# Substitutions in a minibinder against a CS1 type fimbrial major subunit

The target is the CS1 type fimbrial major subunit from Rheinheimera.

Target sequence: MIKIHSIIAFLLLSTSHILSASDILEHKVKVIVELPNPNFIVRPPTGNNWLYETQTMRWDMVSNRPSAIRQQLYIESSLGPVTARLYNEAELVGINDSIPLNVYINSVLLTTTAQQILNSQDSHAGRLVPVHISVRPAPSGTQYQPGTYLGQVNIVFDILSP

Starting binder sequence: KKKKLRATVFTPNGKTFDLSFEQDPDGDIEVSVELDDDDPEVQQIVQDAVREGVRRLRNSDDDDDLDLPIAFIRMNLTLDIPPPN

Predicted starting complex, target first:
């Protein structure tokens, strides 16, 4: 059975502009074909909802370095191998500088270019994979300045066709 | 030929949303989502996921994997670096 559901909340063609009623009207009413439920799941582990909490990288007084974020994602796909990439460069931003981040999913360092993180067998079985986020060390002979830094890490997961 | 794409959006509050994209032959892209959440953070994440889906449709050729789902997640981080002693 094909069901058509239609709620147009947001239409955005090209930029980070806030959606407006005129953008919706210019792009016509959409046509939705209800497909089978996606066989692709990316979520935090049951009982650990870390994704909707700000993750604090704590300063480690022994090493004089920030601690890494160590978390997990459950990833499952019956559609093929899973790839991941950063949507944009991952960094923490302070008042006067920024700190680049290294983001690993399943021990694979992410860039803005997609890289496979799960093969077809593991993705079909479903896996809890480690998420590791660390600060890239400051260039030799320098230190990042004291202060509060904030950042967002945006990840896109795709499926490779067999 | 119309191009189609589906995406699953994960939000910081643990909700998920399914997005459906269709590009008309004229190049216009229509996005369908059932969004019943007024949280500005959720709306921002959905807007960014819409932008990503649009980018993917525009950069694709006649590739059948455009009908496969994608997932977009966002993680918020903070770090306080203390002053030196």
């Amino acid at each position: 059975m094909i069901k058509i559901h239609s709620i147009i909340a947001f239409l955005l063609l090209s930029t980070s502009h806030i959606l407006s009623a005129s953008d919706i009207l210019e792009h016509k009413v959409k046509v939705i074909v209800e497909l089978p439920n996606p066989n692709f799941i990316v979520r935090p582990p049951t009982g650990n909802n870390w994704l909707y909490e700000t993750q604090t990288m704590r300063w480690d007084m022994v090493s004089n370095r920030p601690s890494a974020i160590r978390q997990q994602l459950y990833i499952e796909s019956s559609l093929g191998p899973v790839t991941a990439r950063l949507y944009n460069e991952a960094e923490l931003v302070g008042i006067n500088d920024s700190i680049p981040l290294n983001v690993y999913i399943n021990s694979v360092l992410l860039t803005t270019t997609a890289q496979q993180i799960l093969n077809s067998q593991d993705s079909h079985a479903g896996r809890l994979v480690p998420v590791h986020i660390s600060v890239r060390p400051a260039p030799s002979g320098t230190q990042y300045q004291p202060g509060t830094y904030l950042g967002q890490v945006n990840i896109v997961f795709d499926i490779l066709s067999p | 030929k119309k191009k189609k794409l589906r995406a699953t959006v994960f939000t910081p509050n643990g909700k998920t949303f399914d997005l459906s994209f269709e590009q008309d032959p004229d190049g216009d892209i229509e996005v369908s989502v059932e969004l019943d959440d007024d949280d500005p953070e959720v709306q921002q994440i959905v807007q960014d996921a819409v932008r990503e889906g649009v980018r993917r449709l525009r950069n694709s050729d006649d590739d059948d994997d455009l009908d496969l789902p994608i997932a977009f997640i966002r993680m918020n981080l903070t770090l306080d670096i203390p002053p030196p002693n």

All structures and changes in binding described here are computed predictions, and none has been checked by experiment.

## Trial 1: I73V

In the modelled complex, the I73V variant binds about as favorably as the starting design, which remains the reference, meaning the best design so far. Ile73, in binder strand 4, touches target Val42, Leu51 and Phe157. Valine, one carbon shorter, loses Val42 as the pose shifts, but keeps the others and the backbone hydrogen bond to target Ile155. That apparently suffices.

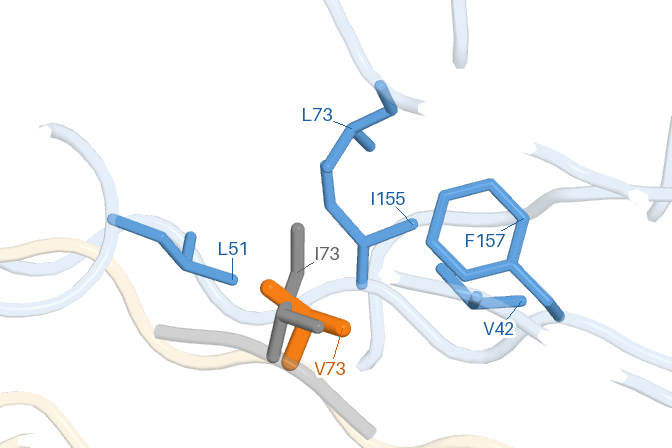
I73V, with the old side chain in gray, the new one in orange and target Val42, Leu51, Ile155 and Phe157 in blue. Each close-up shows one of several predicted models, with close polar atoms joined by dashes; the text counts only contacts that most of the models share.

## Trial 2: N76R

Predicted binding after N76R is about the same, so the reference keeps asparagine. Both residues, in binder strand 4, rest against target Thr54 and form a backbone hydrogen bond with target Gln55. The pose shifts and asparagine's hydrogen bond to target Gln152 disappears, at no evident net cost.

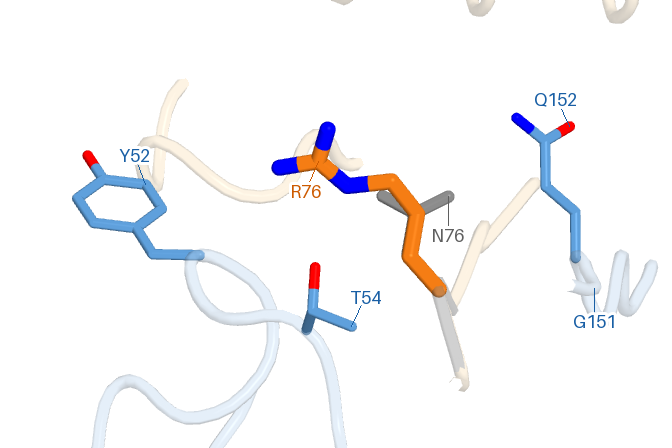
N76R beside target Tyr52, Thr54, Gly151 and Gln152.

## Trial 3: I70Y

For the I70Y variant, computed binding is on par with the reference, and Ile70 stays. This strand 4 side chain trades contact with target Asp158 for target Val156. The pose shifts, and binder Thr78 exchanges a hydrogen bond to the backbone of target Tyr149 for one to target Thr56. The gains and losses may simply cancel.

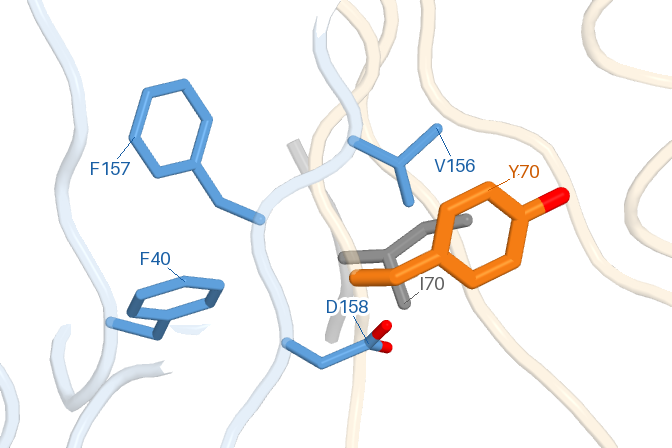
I70Y with target Phe40, Val156, Phe157 and Asp158.

## Trial 4: L68I

L68I is predicted to leave the stability of the complex essentially unchanged, and it is not carried forward. Leu68, in binder strand 4, lies against target Ile159 and Ser161, whereas its isomer isoleucine reaches only Ile159. The serine contact seems to contribute little.

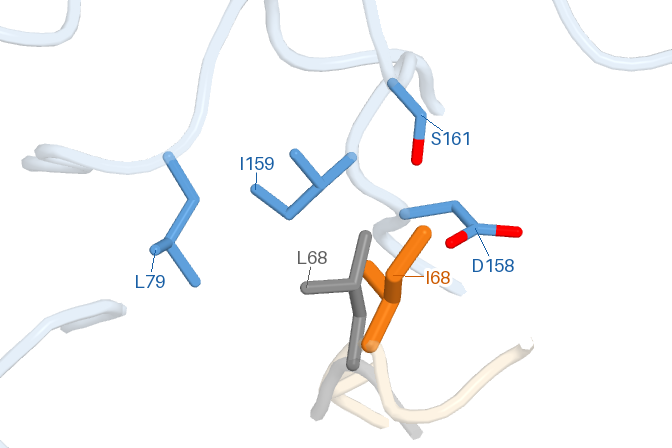
L68I near target Leu79, Asp158, Ile159 and Ser161.

## Trial 5: A71I

In the modelled complex, the A71I variant binds far more favorably and becomes the reference. Ala71, in binder strand 4, touches target Phe40 and Val42 while its backbone pairs with target Phe157. Isoleucine preserves all of this and also reaches target Ile41, probably filling hydrophobic space that a methyl group leaves empty.

The pose shifts as well. Among other changes, binder Phe10 meets target Tyr52, and binder Asn76 loses its hydrogen bond to target Gln152.

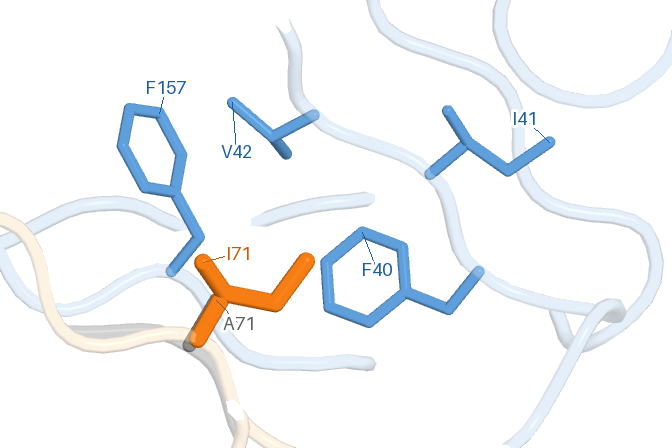
A71I among target Phe40, Ile41, Val42 and Phe157.

## Trial 6: R56I

Predicted binding after R56I is weaker, so Arg56 stays. From binder helix 1, this arginine lies against target Asp158 and forms a salt bridge with it. Isoleucine, shorter and uncharged, makes no lasting target contact, and binder Glu52 also parts from target Val156. The missing charge pair is the likeliest cause.

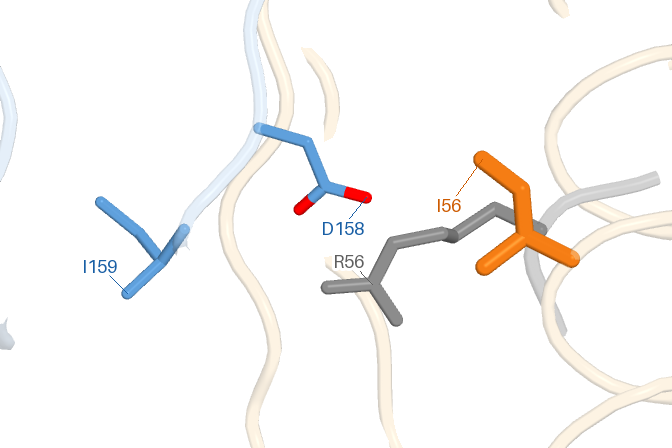
R56I with target Asp158 and Ile159.

## Trial 7: R6E

The R6E variant has weaker computed binding than the reference and is set aside. Arg6, in binder strand 1, touches target Asn37, while glutamate finds no steady partner and the pose moves. Length and charge change together here, so either could be responsible.

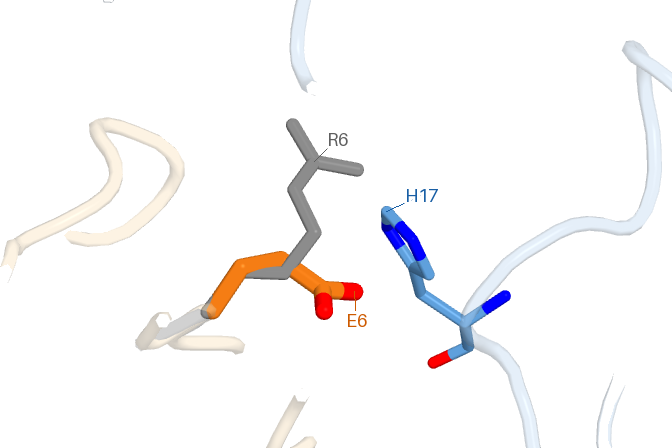
R6E, with the old binder overlaid on the new pose and target His17 drawn.

## Trial 8: R55E

R55E is predicted to destabilize the complex, and the reference stands. Arg55, in binder helix 1, sits close to target Arg85, so reversing its charge might seem to turn repulsion into attraction. Yet glutamate forms no salt bridge or other persistent target contact. The contacts do not explain the loss.

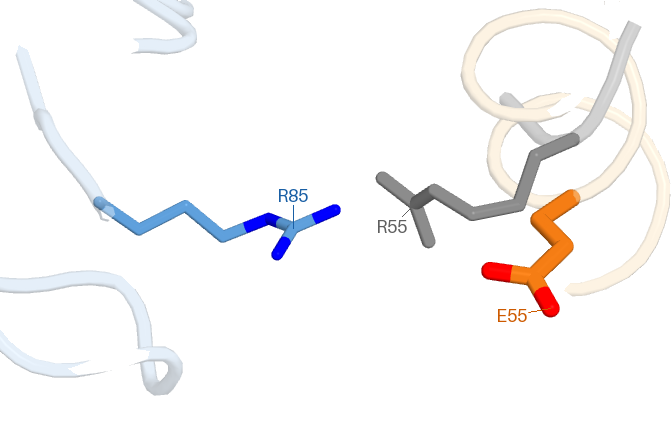
R55E and target Arg85.

## Trial 9: M75Q

In the modelled complex, the M75Q variant binds more favorably, making A71I/M75Q the reference. Met75, in binder strand 4, sits among target Trp50, Leu51, Val153 and Ile155. Glutamine keeps the Trp50 contact and the backbone pairing with Val153, gives up the other hydrophobic contacts, touches target Gln55 and hydrogen bonds to the backbone of target Glu53.

An amide of similar length can satisfy a backbone group that methionine cannot, which plausibly outweighs the lost packing. New contacts elsewhere, including binder Phe10 with target Leu51, may also help.

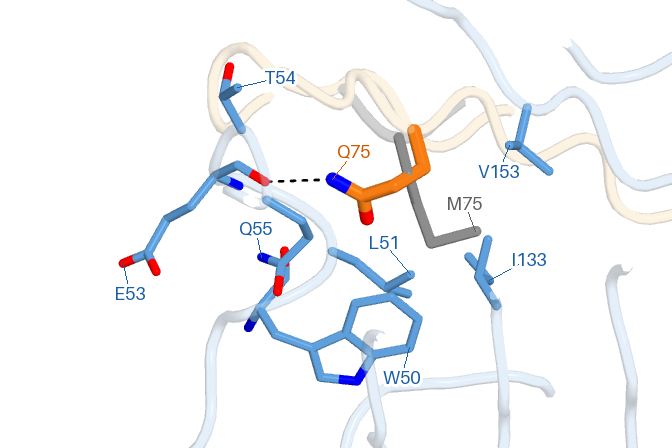
M75Q among target Trp50, Leu51, Glu53, Gln55 and Val153.

## Trial 10: I29S

Predicted binding after I29S is much weaker, and the substitution is dropped. Ile29, in binder strand 3, has no steady target contact in the reference. Serine touches target Lys28 in a shifted pose that adds backbone hydrogen bonds elsewhere but loses packing between binder helix 1 and target Val156 and Asp158. Isoleucine suits strands and may support the binder's own fold.

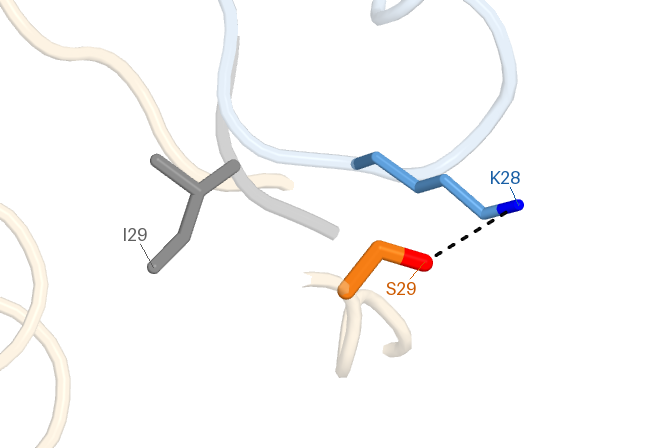
I29S, with the old binder overlaid on the new pose and target Lys28 drawn.

## Trial 11: F10A

For the F10A variant, computed binding is far weaker than that of the reference, so Phe10 stays. Its ring extends from binder strand 1 onto target Leu51 and Tyr52, whereas alanine only grazes Tyr52. This patch appears to need the broad nonpolar surface that the ring supplies.

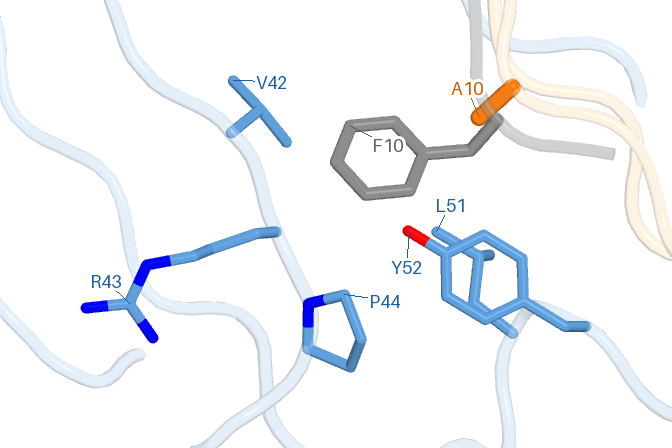
F10A with target Val42, Pro44, Leu51 and Tyr52.

## Trial 12: R55M

R55M is predicted to destabilize the complex greatly and is not kept. Methionine removes the like charge near target Arg85 but gains no stable target contact. Binder Arg56 also loses its packing against target Asp158, and binder Pro69 leaves target Ile159. Since neutral and acidic replacements both lose, Arg55 may have an indirect role, perhaps in positioning helix 1.

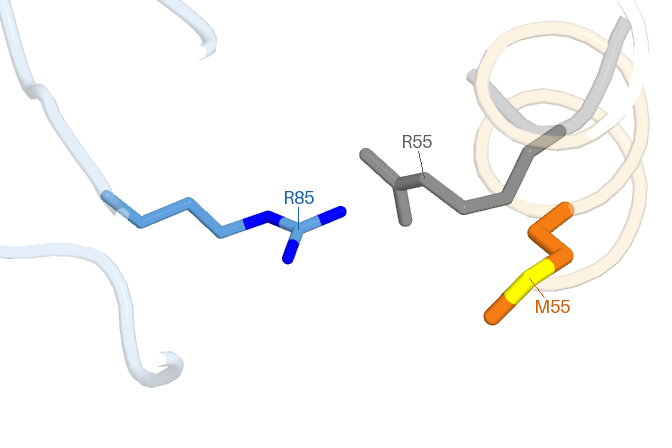
R55M and target Arg85.

## Trial 13: I29P

In the modelled complex, the I29P variant binds far less favorably, and Ile29 remains. Neither residue steadily touches the target, though distant contacts rearrange, with binder Phe10 leaving target Leu51. Proline lacks a backbone amide hydrogen and fits strands poorly. Together with serine, it suggests a structural need for isoleucine in binder strand 3.

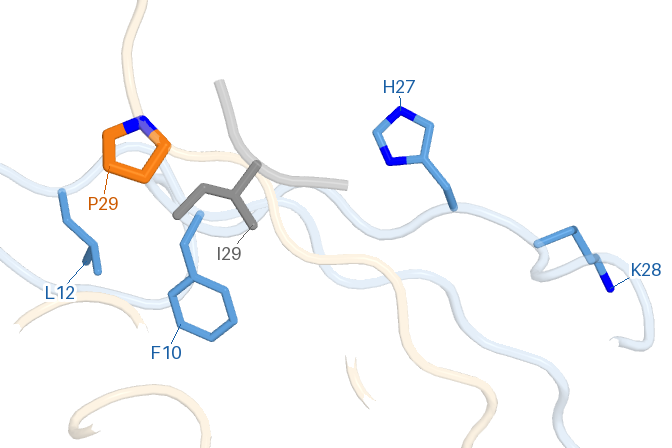
I29P with target Phe10, Leu12, His27 and Lys28.

## Trial 14: D80Y

Predicted binding after D80Y is weaker, so the reference keeps Asp80. Near the end of binder strand 4, this aspartate hydrogen bonds to target Thr148. Tyrosine loses the bond and leans on target Gly147 instead. A ring against glycine is apparently poor compensation for a well-placed polar interaction.

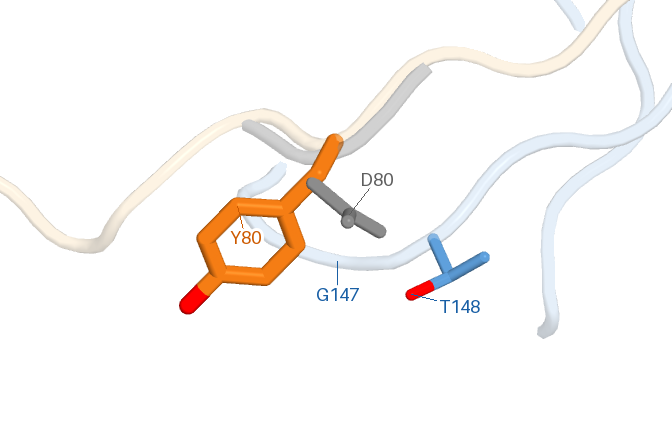
D80Y beside target Gly147 and Thr148.

## Trial 15: R55E

The R55E variant, now built on A71I/M75Q, has far weaker computed binding than the reference and is discarded. Glutamate again fails to pair with target Arg85, and binder Phe10, Pro69 and Leu77 lose target Leu51, Ile159 and Met57, respectively. This fits an indirect role for Arg55, although the local contacts reveal no mechanism.

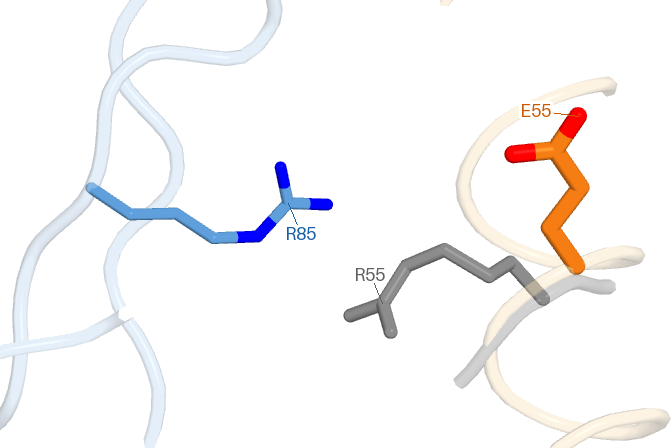
R55E shown with target Arg85.

## Trial 16: N76R

N76R, now made on A71I/M75Q, is predicted to stabilize the complex and joins the reference. Arginine retains the contact with target Thr54 and the backbone pairing with target Gln55, and adds a hydrogen bond to Thr54. Binder Gly14 also gains a backbone hydrogen bond with target Tyr52.

The same substitution is neutral in trial 2, where it costs a bond to target Gln152 and gains none to Thr54. Here the Gln152 bond is already gone, which may explain the difference. A substitution's value can depend on the sequence around it.

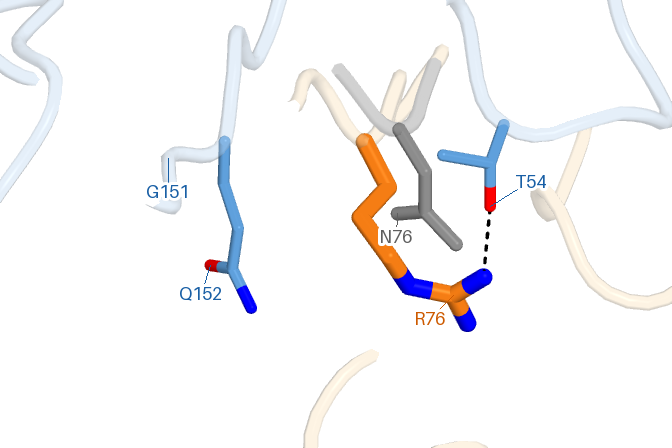
N76R with target Thr54, Gly151 and Gln152.

## Trial 17: D48N

In the modelled complex, the D48N variant binds less favorably, so Asp48 stays in binder helix 1. Both side chains touch target Tyr87, with similar shape but different charge. Elsewhere, binder Gly14 loses its bond to target Tyr52, and binder Ile71 its packing against target Phe157. The charge may matter, but the local contact does not show how.

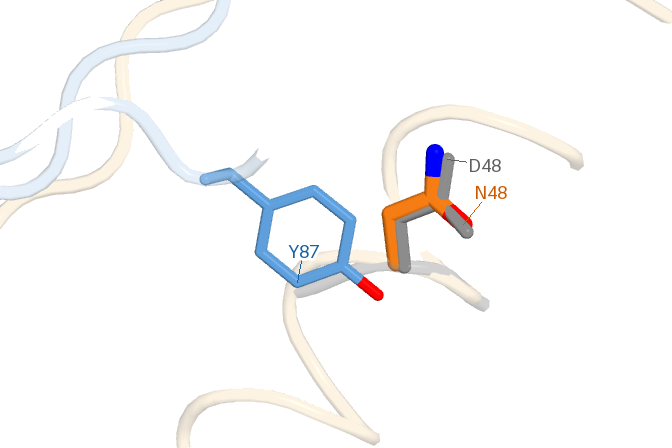
D48N beside target Tyr87.

## Trial 18: R74S

Predicted binding after R74S is about the same, and the reference keeps Arg74. In binder strand 4, arginine lies along target Gln152 and Asn154 and hydrogen bonds to the latter. Serine loses the packing but hydrogen bonds to both, in what seems an even exchange.

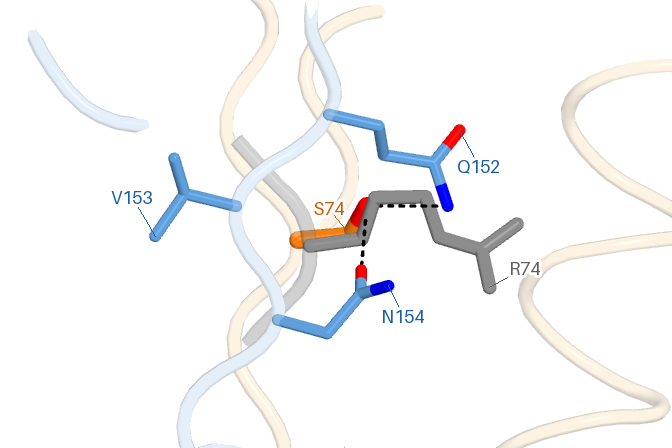
R74S with target Gln152, Val153 and Asn154.

## The final design and what the target wants

The best design overall is A71I/M75Q/N76R. It is predicted to bind far better than the start, and its interface is modelled with confidence.

Final binder sequence: KKKKLRATVFTPNGKTFDLSFEQDPDGDIEVSVELDDDDPEVQQIVQDAVREGVRRLRNSDDDDDLDLPIIFIRQRLTLDIPPPN

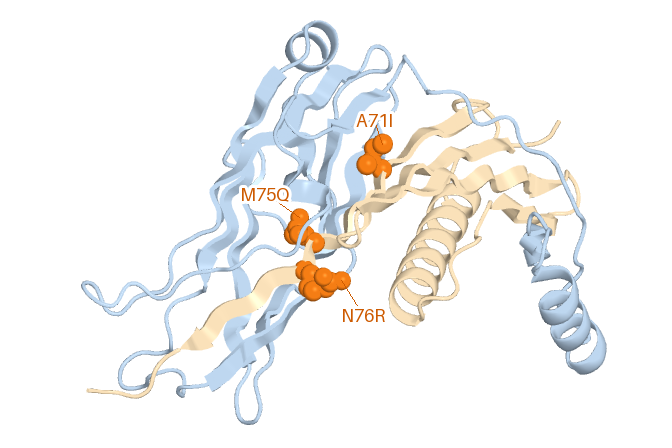
The whole final complex, with the target in pale blue, the binder in pale orange and the A71I/M75Q/N76R side chains as orange spheres.

The predictions favor a binder whose strand 4 pairs, backbone to backbone, with the target between Gly147 and Phe157 and also at Gln55 and Met57. Along that strand they favor hydrophobic isoleucine at 71 against target Phe40 and Val42, glutamine at 75 bonding to the backbone of target Glu53 and, with those in place, arginine at 76 bonding to target Thr54. Aspartate at 80 suits target Thr148. Binder Phe72, Leu77, Leu79 and Ile81 add hydrophobic contacts but are untested, while positions 68, 70, 73 and 74 each tolerate the one alternative tried.

Beyond that strand, the predictions favor the ring of binder Phe10 on target Leu51 and Tyr52, and the positive charge of binder Arg56 beside target Asp158. They argue against removing either, reversing the charge of binder Arg6 or neutralizing binder Asp48. They also favor keeping binder Ile29 and Arg55: a side chain that looks idle, or even repulsive, at the interface can still be costly to replace.